Here is our target, a TetR family transcriptional regulator from Bacillota: MKHKNVTNEMIRDYVVEALLILMHTKDYNNITIGQITEKAGVNRSTYYRNFDSKEDIIRRFYARLLEKSLDSMDENVKASTRSYLRVHFNTFYEKKDELLLIHKAGLSYLLLDVLNMIFIDKQHLEHDFIKEISVYYHTGGIFNSFLLWFEKGMSISPDDFASICAEIYPSEKKPMLPILLQKKNK

And here is our starting design, a 65-residue minibinder: METEEEKLEREVREFYRRVSEMKERGELKNPEDYNVVLDEMWELVKGKNVFLYVIFRALFLSGYI

Predicted starting complex, target first:
Amino acid sequence: MKHKNVTNEMIRDYVVEALLILMHTKDYNNITIGQITEKAGVNRSTYYRNFDSKEDIIRRFYARLLEKSLDSMDENVKASTRSYLRVHFNTFYEKKDELLLIHKAGLSYLLLDVLNMIFIDKQHLEHDFIKEISVYYHTGGIFNSFLLWFEKGMSISPDDFASICAEIYPSEKKPMLPILLQKKNK
Amino acid sequence: METEEEKLEREVREFYRRVSEMKERGELKNPEDYNVVLDEMWELVKGKNVFLYVIFRALFLSGYI
Repeated sequence: MKHKNVTNEMIRDYVVEALLILMHTKDYNNITIGQITEKAGVNRSTYYRNFDSKEDIIRRFYARLLEKSLDSMDENVKASTRSYLRVHFNTFYEKKDELLLIHKAGLSYLLLDVLNMIFIDKQHLEHDFIKEISVYYHTGGIFNSFLLWFEKGMSISPDDFASICAEIYPSEKKPMLPILLQKKNK
Repeated sequence: METEEEKLEREVREFYRRVSEMKERGELKNPEDYNVVLDEMWELVKGKNVFLYVIFRALFLSGYI
């Protein structure tokens, strides 16, 4: 029987799955590269070609979720805040157990690294500070919204959570600062 | 009757299609070409729904459009 071609993408997925399985029974800090590679069925040299650290395995997990959601979007979804958020939150919800496992291990901060890579792109110059702060603000808001959802055990359905977020995210007619800083003319 | 929100979504969808065509034709060759596109999206959505600029920027600069 001929050997099946195993891509680097498949190897990375095996390693992600192995780490998440091990995290069910072991403290993350005590999991060794040797344990991960043995569980994944890959050798250490293959591992080191694909990952710089254990944390990169978790970043890979988040990146794959974001990639999956983005691949499913068309122009209609991309043009609508509510629809855009619905796709992302539903995609993440499919991996609820894994996301909560990572959150309990204190590793959810790695999601911000992945979001920053996608949304900010420090190599692209912005001459307009309002545009720049808008990108940072919304990226941070997205990240913190995920953190709150994880902290609540993802008990709010993804559709409901997307609707709430779409209604409260700032627009021109809703100030970013508390309403108490805007006094009515009386 | 089309609401202001529906009109904006239609205009943004049309903008996505135009950008996809520009990329297919090889018209985005240097950083200034990208900055022009980003400035146009900003002008389209500023004062209406800035989140749509943030979405577009992420997709455009990461190569998803």

The site is mostly helical, with hydrophobic target residues such as Leu70, Tyr84 and Phe119 alongside charged ones such as Asp71, Glu75 and Lys131. Every structure and outcome here is computed, and no affinity has been measured. The starting design finds no convincing position on the target, and each mutant is made from the running best and compared with it.

We begin with arginine 13 to alanine, and with this swap the binder is predicted to bind more avidly. It now settles into place, with Ala13, on its first helix, against the target's Glu75 and Asn76. A small side chain probably lets that helix come close. This becomes the running best.

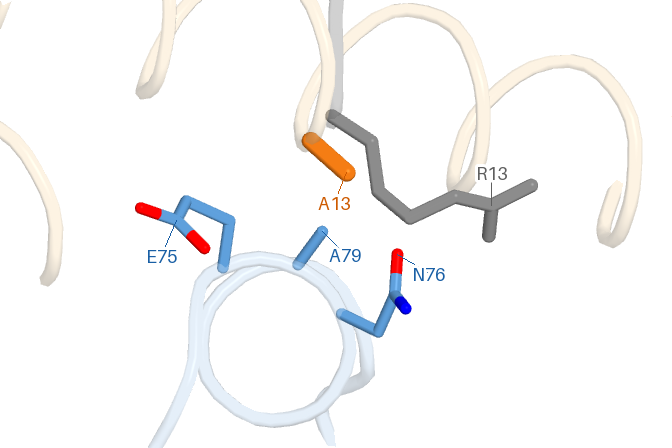
Arginine 13 to alanine near the target's Glu75 and Asn76, with the old side chain gray, the new one orange and target residues blue. These views use one predicted model apiece and draw its polar contacts as dashes; the text follows the consensus of the predictions, so the two can differ.

Introducing methionine 41 to phenylalanine together with leucine 59 to phenylalanine increases predicted affinity. Position 41, on the second helix, makes no lasting target contact either way. On the third helix, Leu59 meets the target's Leu70 and Lys78, while Phe59 also reaches Met73 and Tyr84. This pair alone cannot apportion the credit, and we carry both swaps forward.

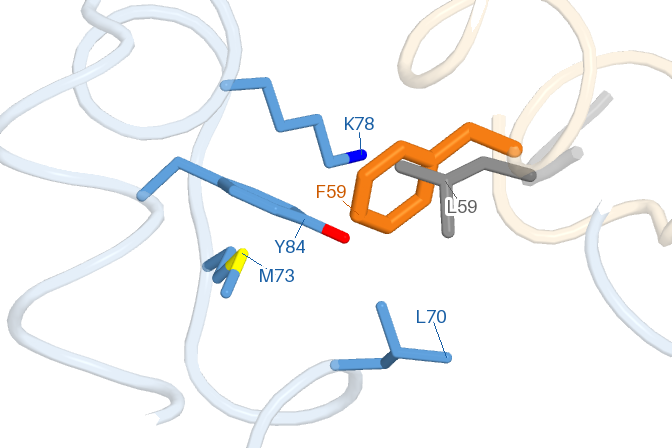
Leucine 59 to phenylalanine among the target's Leu70, Met73, Lys78 and Tyr84.

The mutant combining proline 31 to aspartate with glycine 47 to isoleucine shows far weaker predicted binding. The original residues only graze the target's Leu125 and Glu172, respectively, yet the binder loses its placement. Proline and glycine both shape backbones, so either swap might disturb the fold.

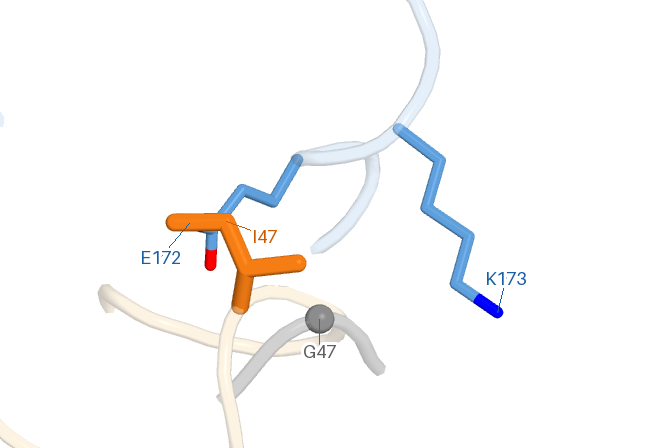
Glycine 47 to isoleucine, overlaid on the earlier pose, near the target's Glu172 and Lys173.

With tyrosine 34 to isoleucine and tyrosine 64 to glutamate, the binder is expected to bind much as before. Position 34 trades the target's Leu125 for a glancing touch on His124. Position 64 keeps its backbone hydrogen bond to the target's Lys78, but leaves Leu70 and puts negative charge near Asp71. New contacts with His124 from other binder residues may compensate. The running best stays.

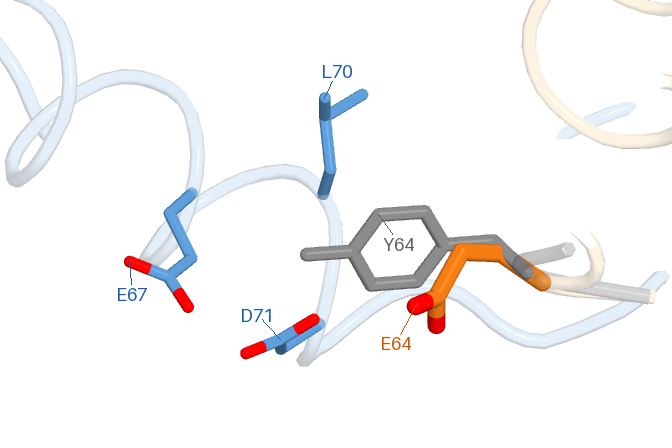
Tyrosine 64 to glutamate near the target's Glu67, Leu70 and Asp71.

Introducing aspartate 39 to phenylalanine with valine 50 to threonine sharply lowers predicted affinity. Asp39 forms a salt bridge with the target's Lys131, and Val50 rests against its Glu172. The mutant, lacking that charge and more polar at 50, has no reliable pose, and either swap could be responsible.

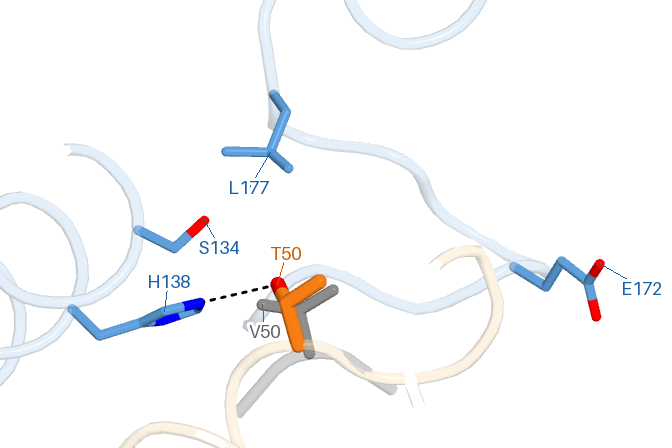
Valine 50 to threonine near the target's Ser134, His138 and Glu172.

The valine 50 to serine mutant shows greatly reduced binding in the model. This swap alone removes the side chain lying against the target's Glu172 and unsettles the complex, suggesting that this spot on the third helix needs nonpolar bulk.

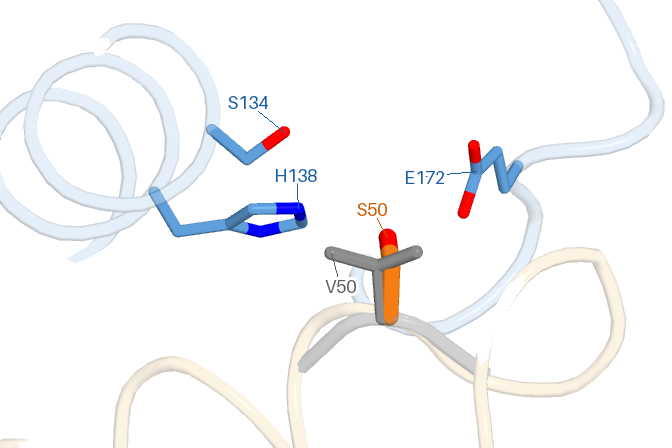
Valine 50 to serine, overlaid on the earlier pose, near the target's Ser134, His138 and Glu172.

With phenylalanine 51 to methionine, the binder is predicted to bind less avidly. Phe51 sits among the target's Thr81, Tyr84, Leu85, His138, Ile142 and Tyr169. Methionine loses Tyr84 and His138, so a flexible chain apparently fills this aromatic-lined pocket less well than a flat ring.

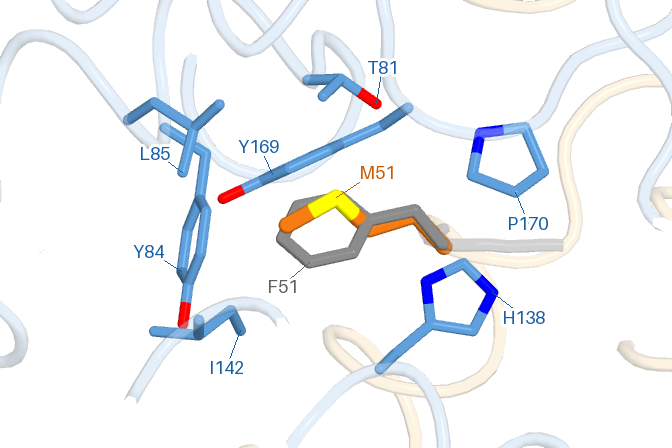
Phenylalanine 51 to methionine among the target's Tyr84, Leu85, His138 and Tyr169.

Introducing isoleucine 55 to arginine greatly decreases predicted affinity. Ile55, one helical turn along, leans on the target's Tyr84. With arginine no dependable pose emerges, plausibly because a long, charged side chain is costly to bury here.

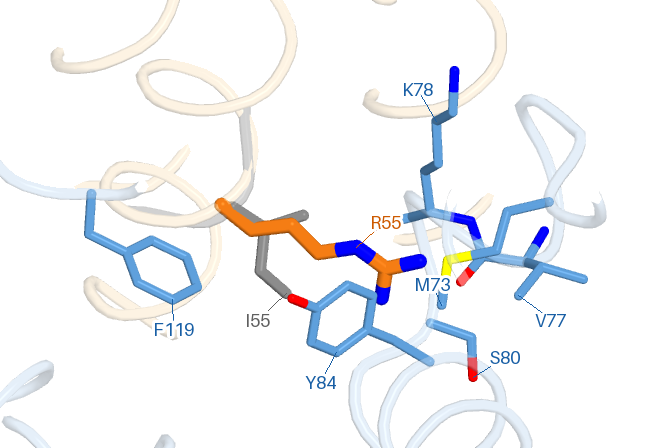
Isoleucine 55 to arginine, overlaid on the earlier pose, near the target's Lys78, Tyr84 and Phe119.

The asparagine 35 to glutamine mutant shows much poorer predicted binding. Asn35, on the second helix, only brushes the target's Leu125 and His127, yet one extra methylene leaves the placement uncertain. The contacts don't explain this.

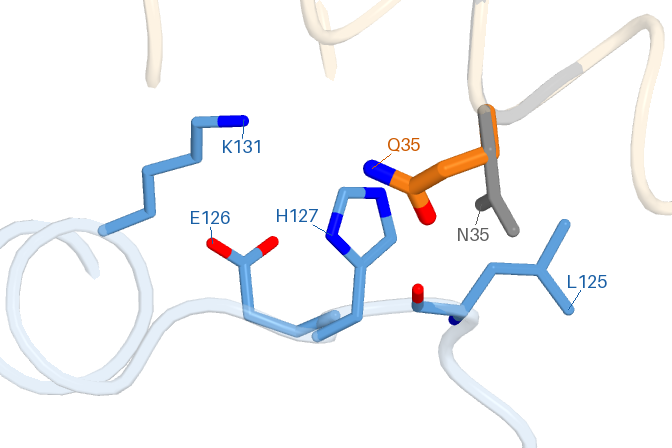
Asparagine 35 to glutamine, overlaid on the earlier pose, near the target's Leu125 and His127.

With alanine 13 back to arginine, the binder is expected to bind far less avidly. Ala13 lies against the target's Glu75, and although arginine could in principle pair with that acid, the complex loses its definition. Room seems to matter more than charge.

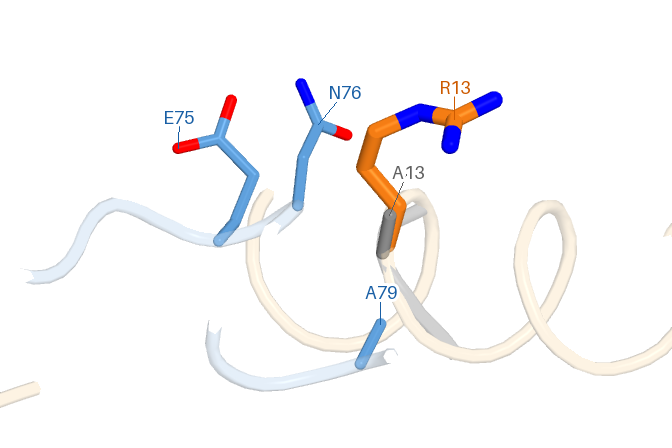
Alanine 13 to arginine, overlaid on the earlier pose, near the target's Glu75, Asn76 and Ala79.

Introducing tyrosine 34 to proline cuts predicted affinity steeply. Tyr34 rests on the target's Leu125, while the mutant has no clear position. Since isoleucine was tolerated here in a double mutant, the likelier cause is proline disrupting the second helix.

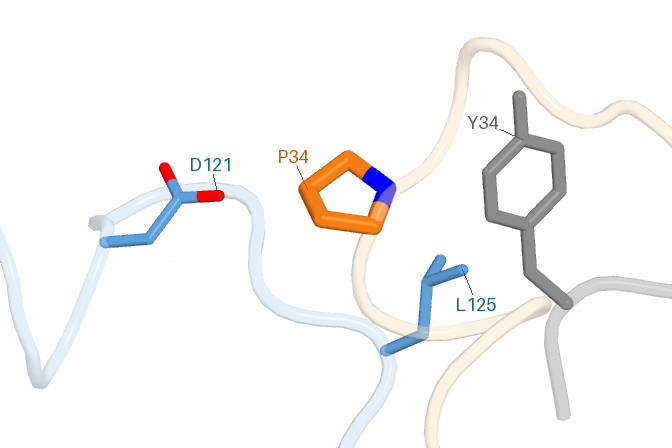
Tyrosine 34 to proline, overlaid on the earlier pose, near the target's Asp121 and Leu125.

The alanine 13 to tyrosine mutant shows greatly diminished predicted binding. The close fit against the target's Glu75 gives way to an uncertain pose. A neutral ring fares as poorly as arginine, which points to size as the problem.

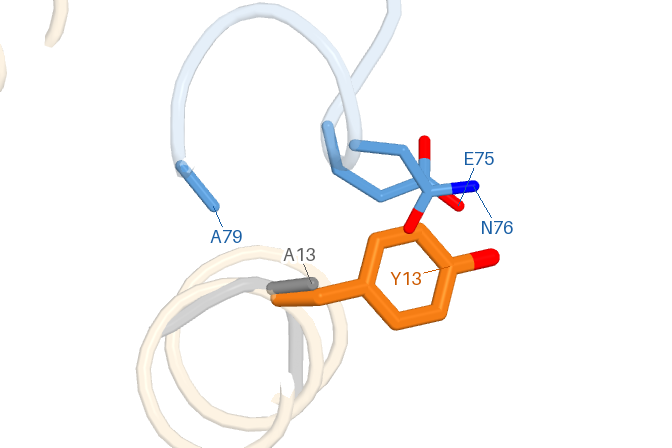
Alanine 13 to tyrosine, overlaid on the earlier pose, near the target's Glu75, Asn76 and Ala79.

With isoleucine 55 to tryptophan, the binder is predicted to hold on less tightly. Tryptophan keeps the target's Tyr84 and adds His88, Phe119 and Ile142, but the binder's Arg17 loses its salt bridge to Glu75. The big ring may nudge the binder out of position, so more contact need not help.

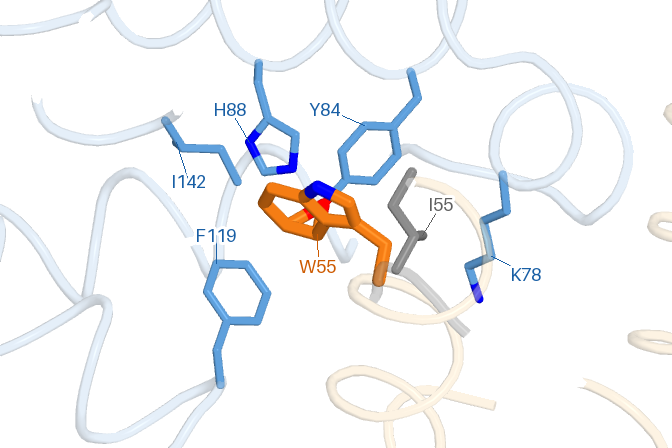
Isoleucine 55 to tryptophan among the target's Tyr84, His88, Phe119 and Ile142.

Introducing tyrosine 16 to glycine with phenylalanine 51 to histidine drastically reduces predicted affinity. Tyr16 lies along the target's Glu75 and Lys78, and Phe51 fills the pocket by Tyr84. Glycine removes a side chain and loosens helices, while histidine makes the pocket's occupant polar. Either could account for the loss of a credible pose.

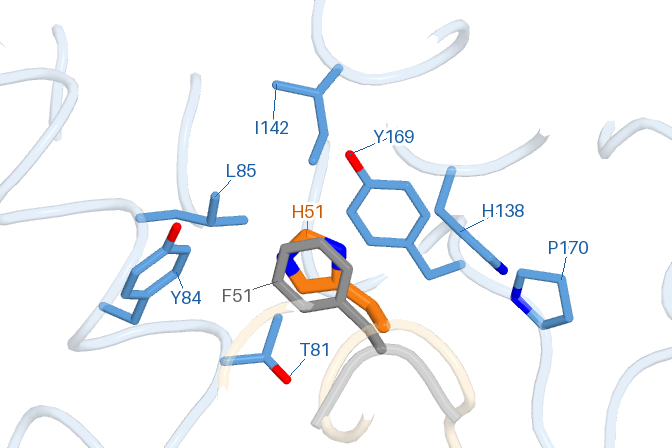
Phenylalanine 51 to histidine among the target's Tyr84, Leu85, His138 and Tyr169.

The tyrosine 64 to arginine mutant shows improved predicted binding. Like tyrosine, this loop arginine touches the target's Leu70 and hydrogen-bonds through its backbone to Lys78, but it adds a salt bridge with Asp71, where glutamate had offered a like charge. The binder's Arg57 also gains hydrogen bonds to the target backbone at Ile120 and His124. Complementary charge probably helps, and this becomes the running best.

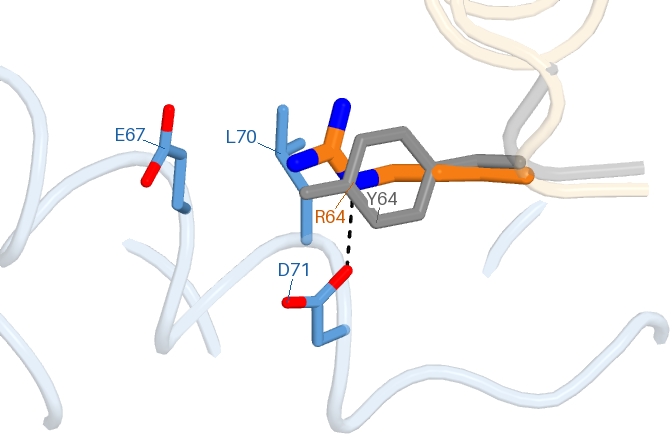
Tyrosine 64 to arginine near the target's Glu67, Leu70 and Asp71.

With phenylalanine 59 back to leucine, the binder is expected to bind less avidly. Leucine keeps the target's Leu70 and Lys78 but gives up Met73 and Tyr84, and contacts gained elsewhere do not make up for the swap. This isolates position 59, supporting a real contribution from the ring.

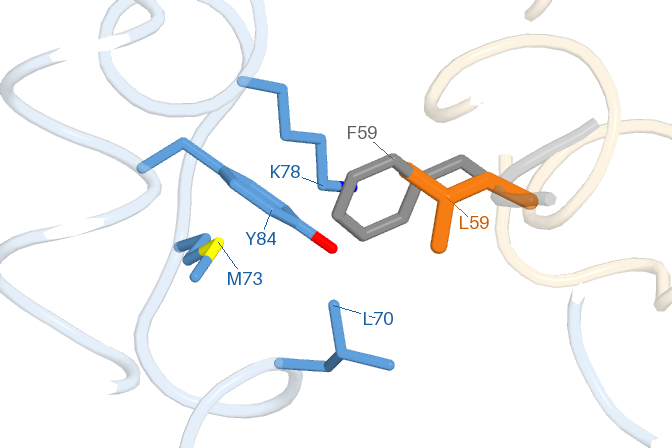
Phenylalanine 59 to leucine among the target's Leu70, Met73, Lys78 and Tyr84.

Introducing alanine 58 to histidine decreases predicted affinity. Ala58 touches the target's Phe119, and histidine adds Leu70 and Ile118, with a hydrogen bond to the latter's backbone. However, the binder's neighboring Arg57 loses its bond to the target's Ile120. Crowding, or burying a polar ring, may outweigh the gains.

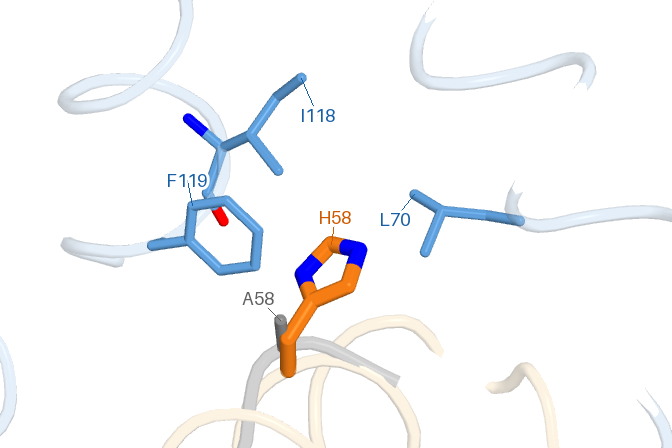
Alanine 58 to histidine near the target's Leu70, Ile118 and Phe119.

So our best design carries Ala13, Phe41, Phe59 and Arg64, and is predicted to bind far better than the start, with a well-defined interface: METEEEKLEREVAEFYRRVSEMKERGELKNPEDYNVVLDEFWELVKGKNVFLYVIFRAFFLSGRI

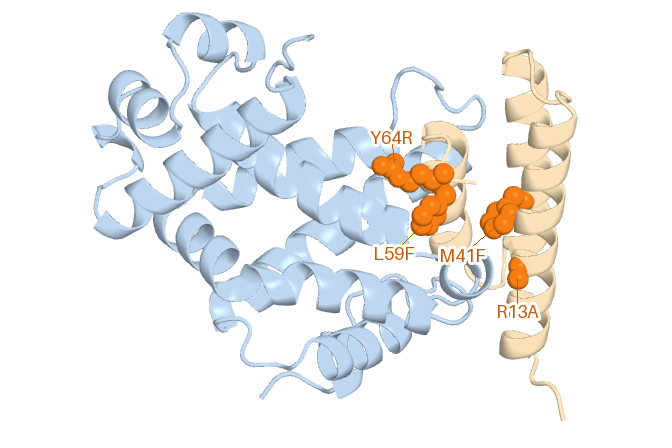
The final complex, target pale blue and binder pale orange, with side chains that differ from the start as orange spheres.

What does this target want? The predictions favor a largely hydrophobic third helix on the binder: phenylalanine at 51 in the pocket by the target's Tyr84 and His138, phenylalanine at 59 reaching Met73, valine at 50, isoleucine at 55 and alanine at 58. They also favor a small residue at 13 against the target's Glu75, and arginine at 64 facing its Asp71.

Around that core, the binder's Arg17, Asp39 and Arg57 pair with the target's Glu75, Lys131 and Glu126, respectively, though none is tested alone. Phe41 has no demonstrated role. The predictions argue against bulk at 13, 55 and 58, polar replacements at 50 and 55, proline at 34, and lengthening Asn35 to glutamine. Throughout, they favor side chains that fit their space while preserving the contacts around them.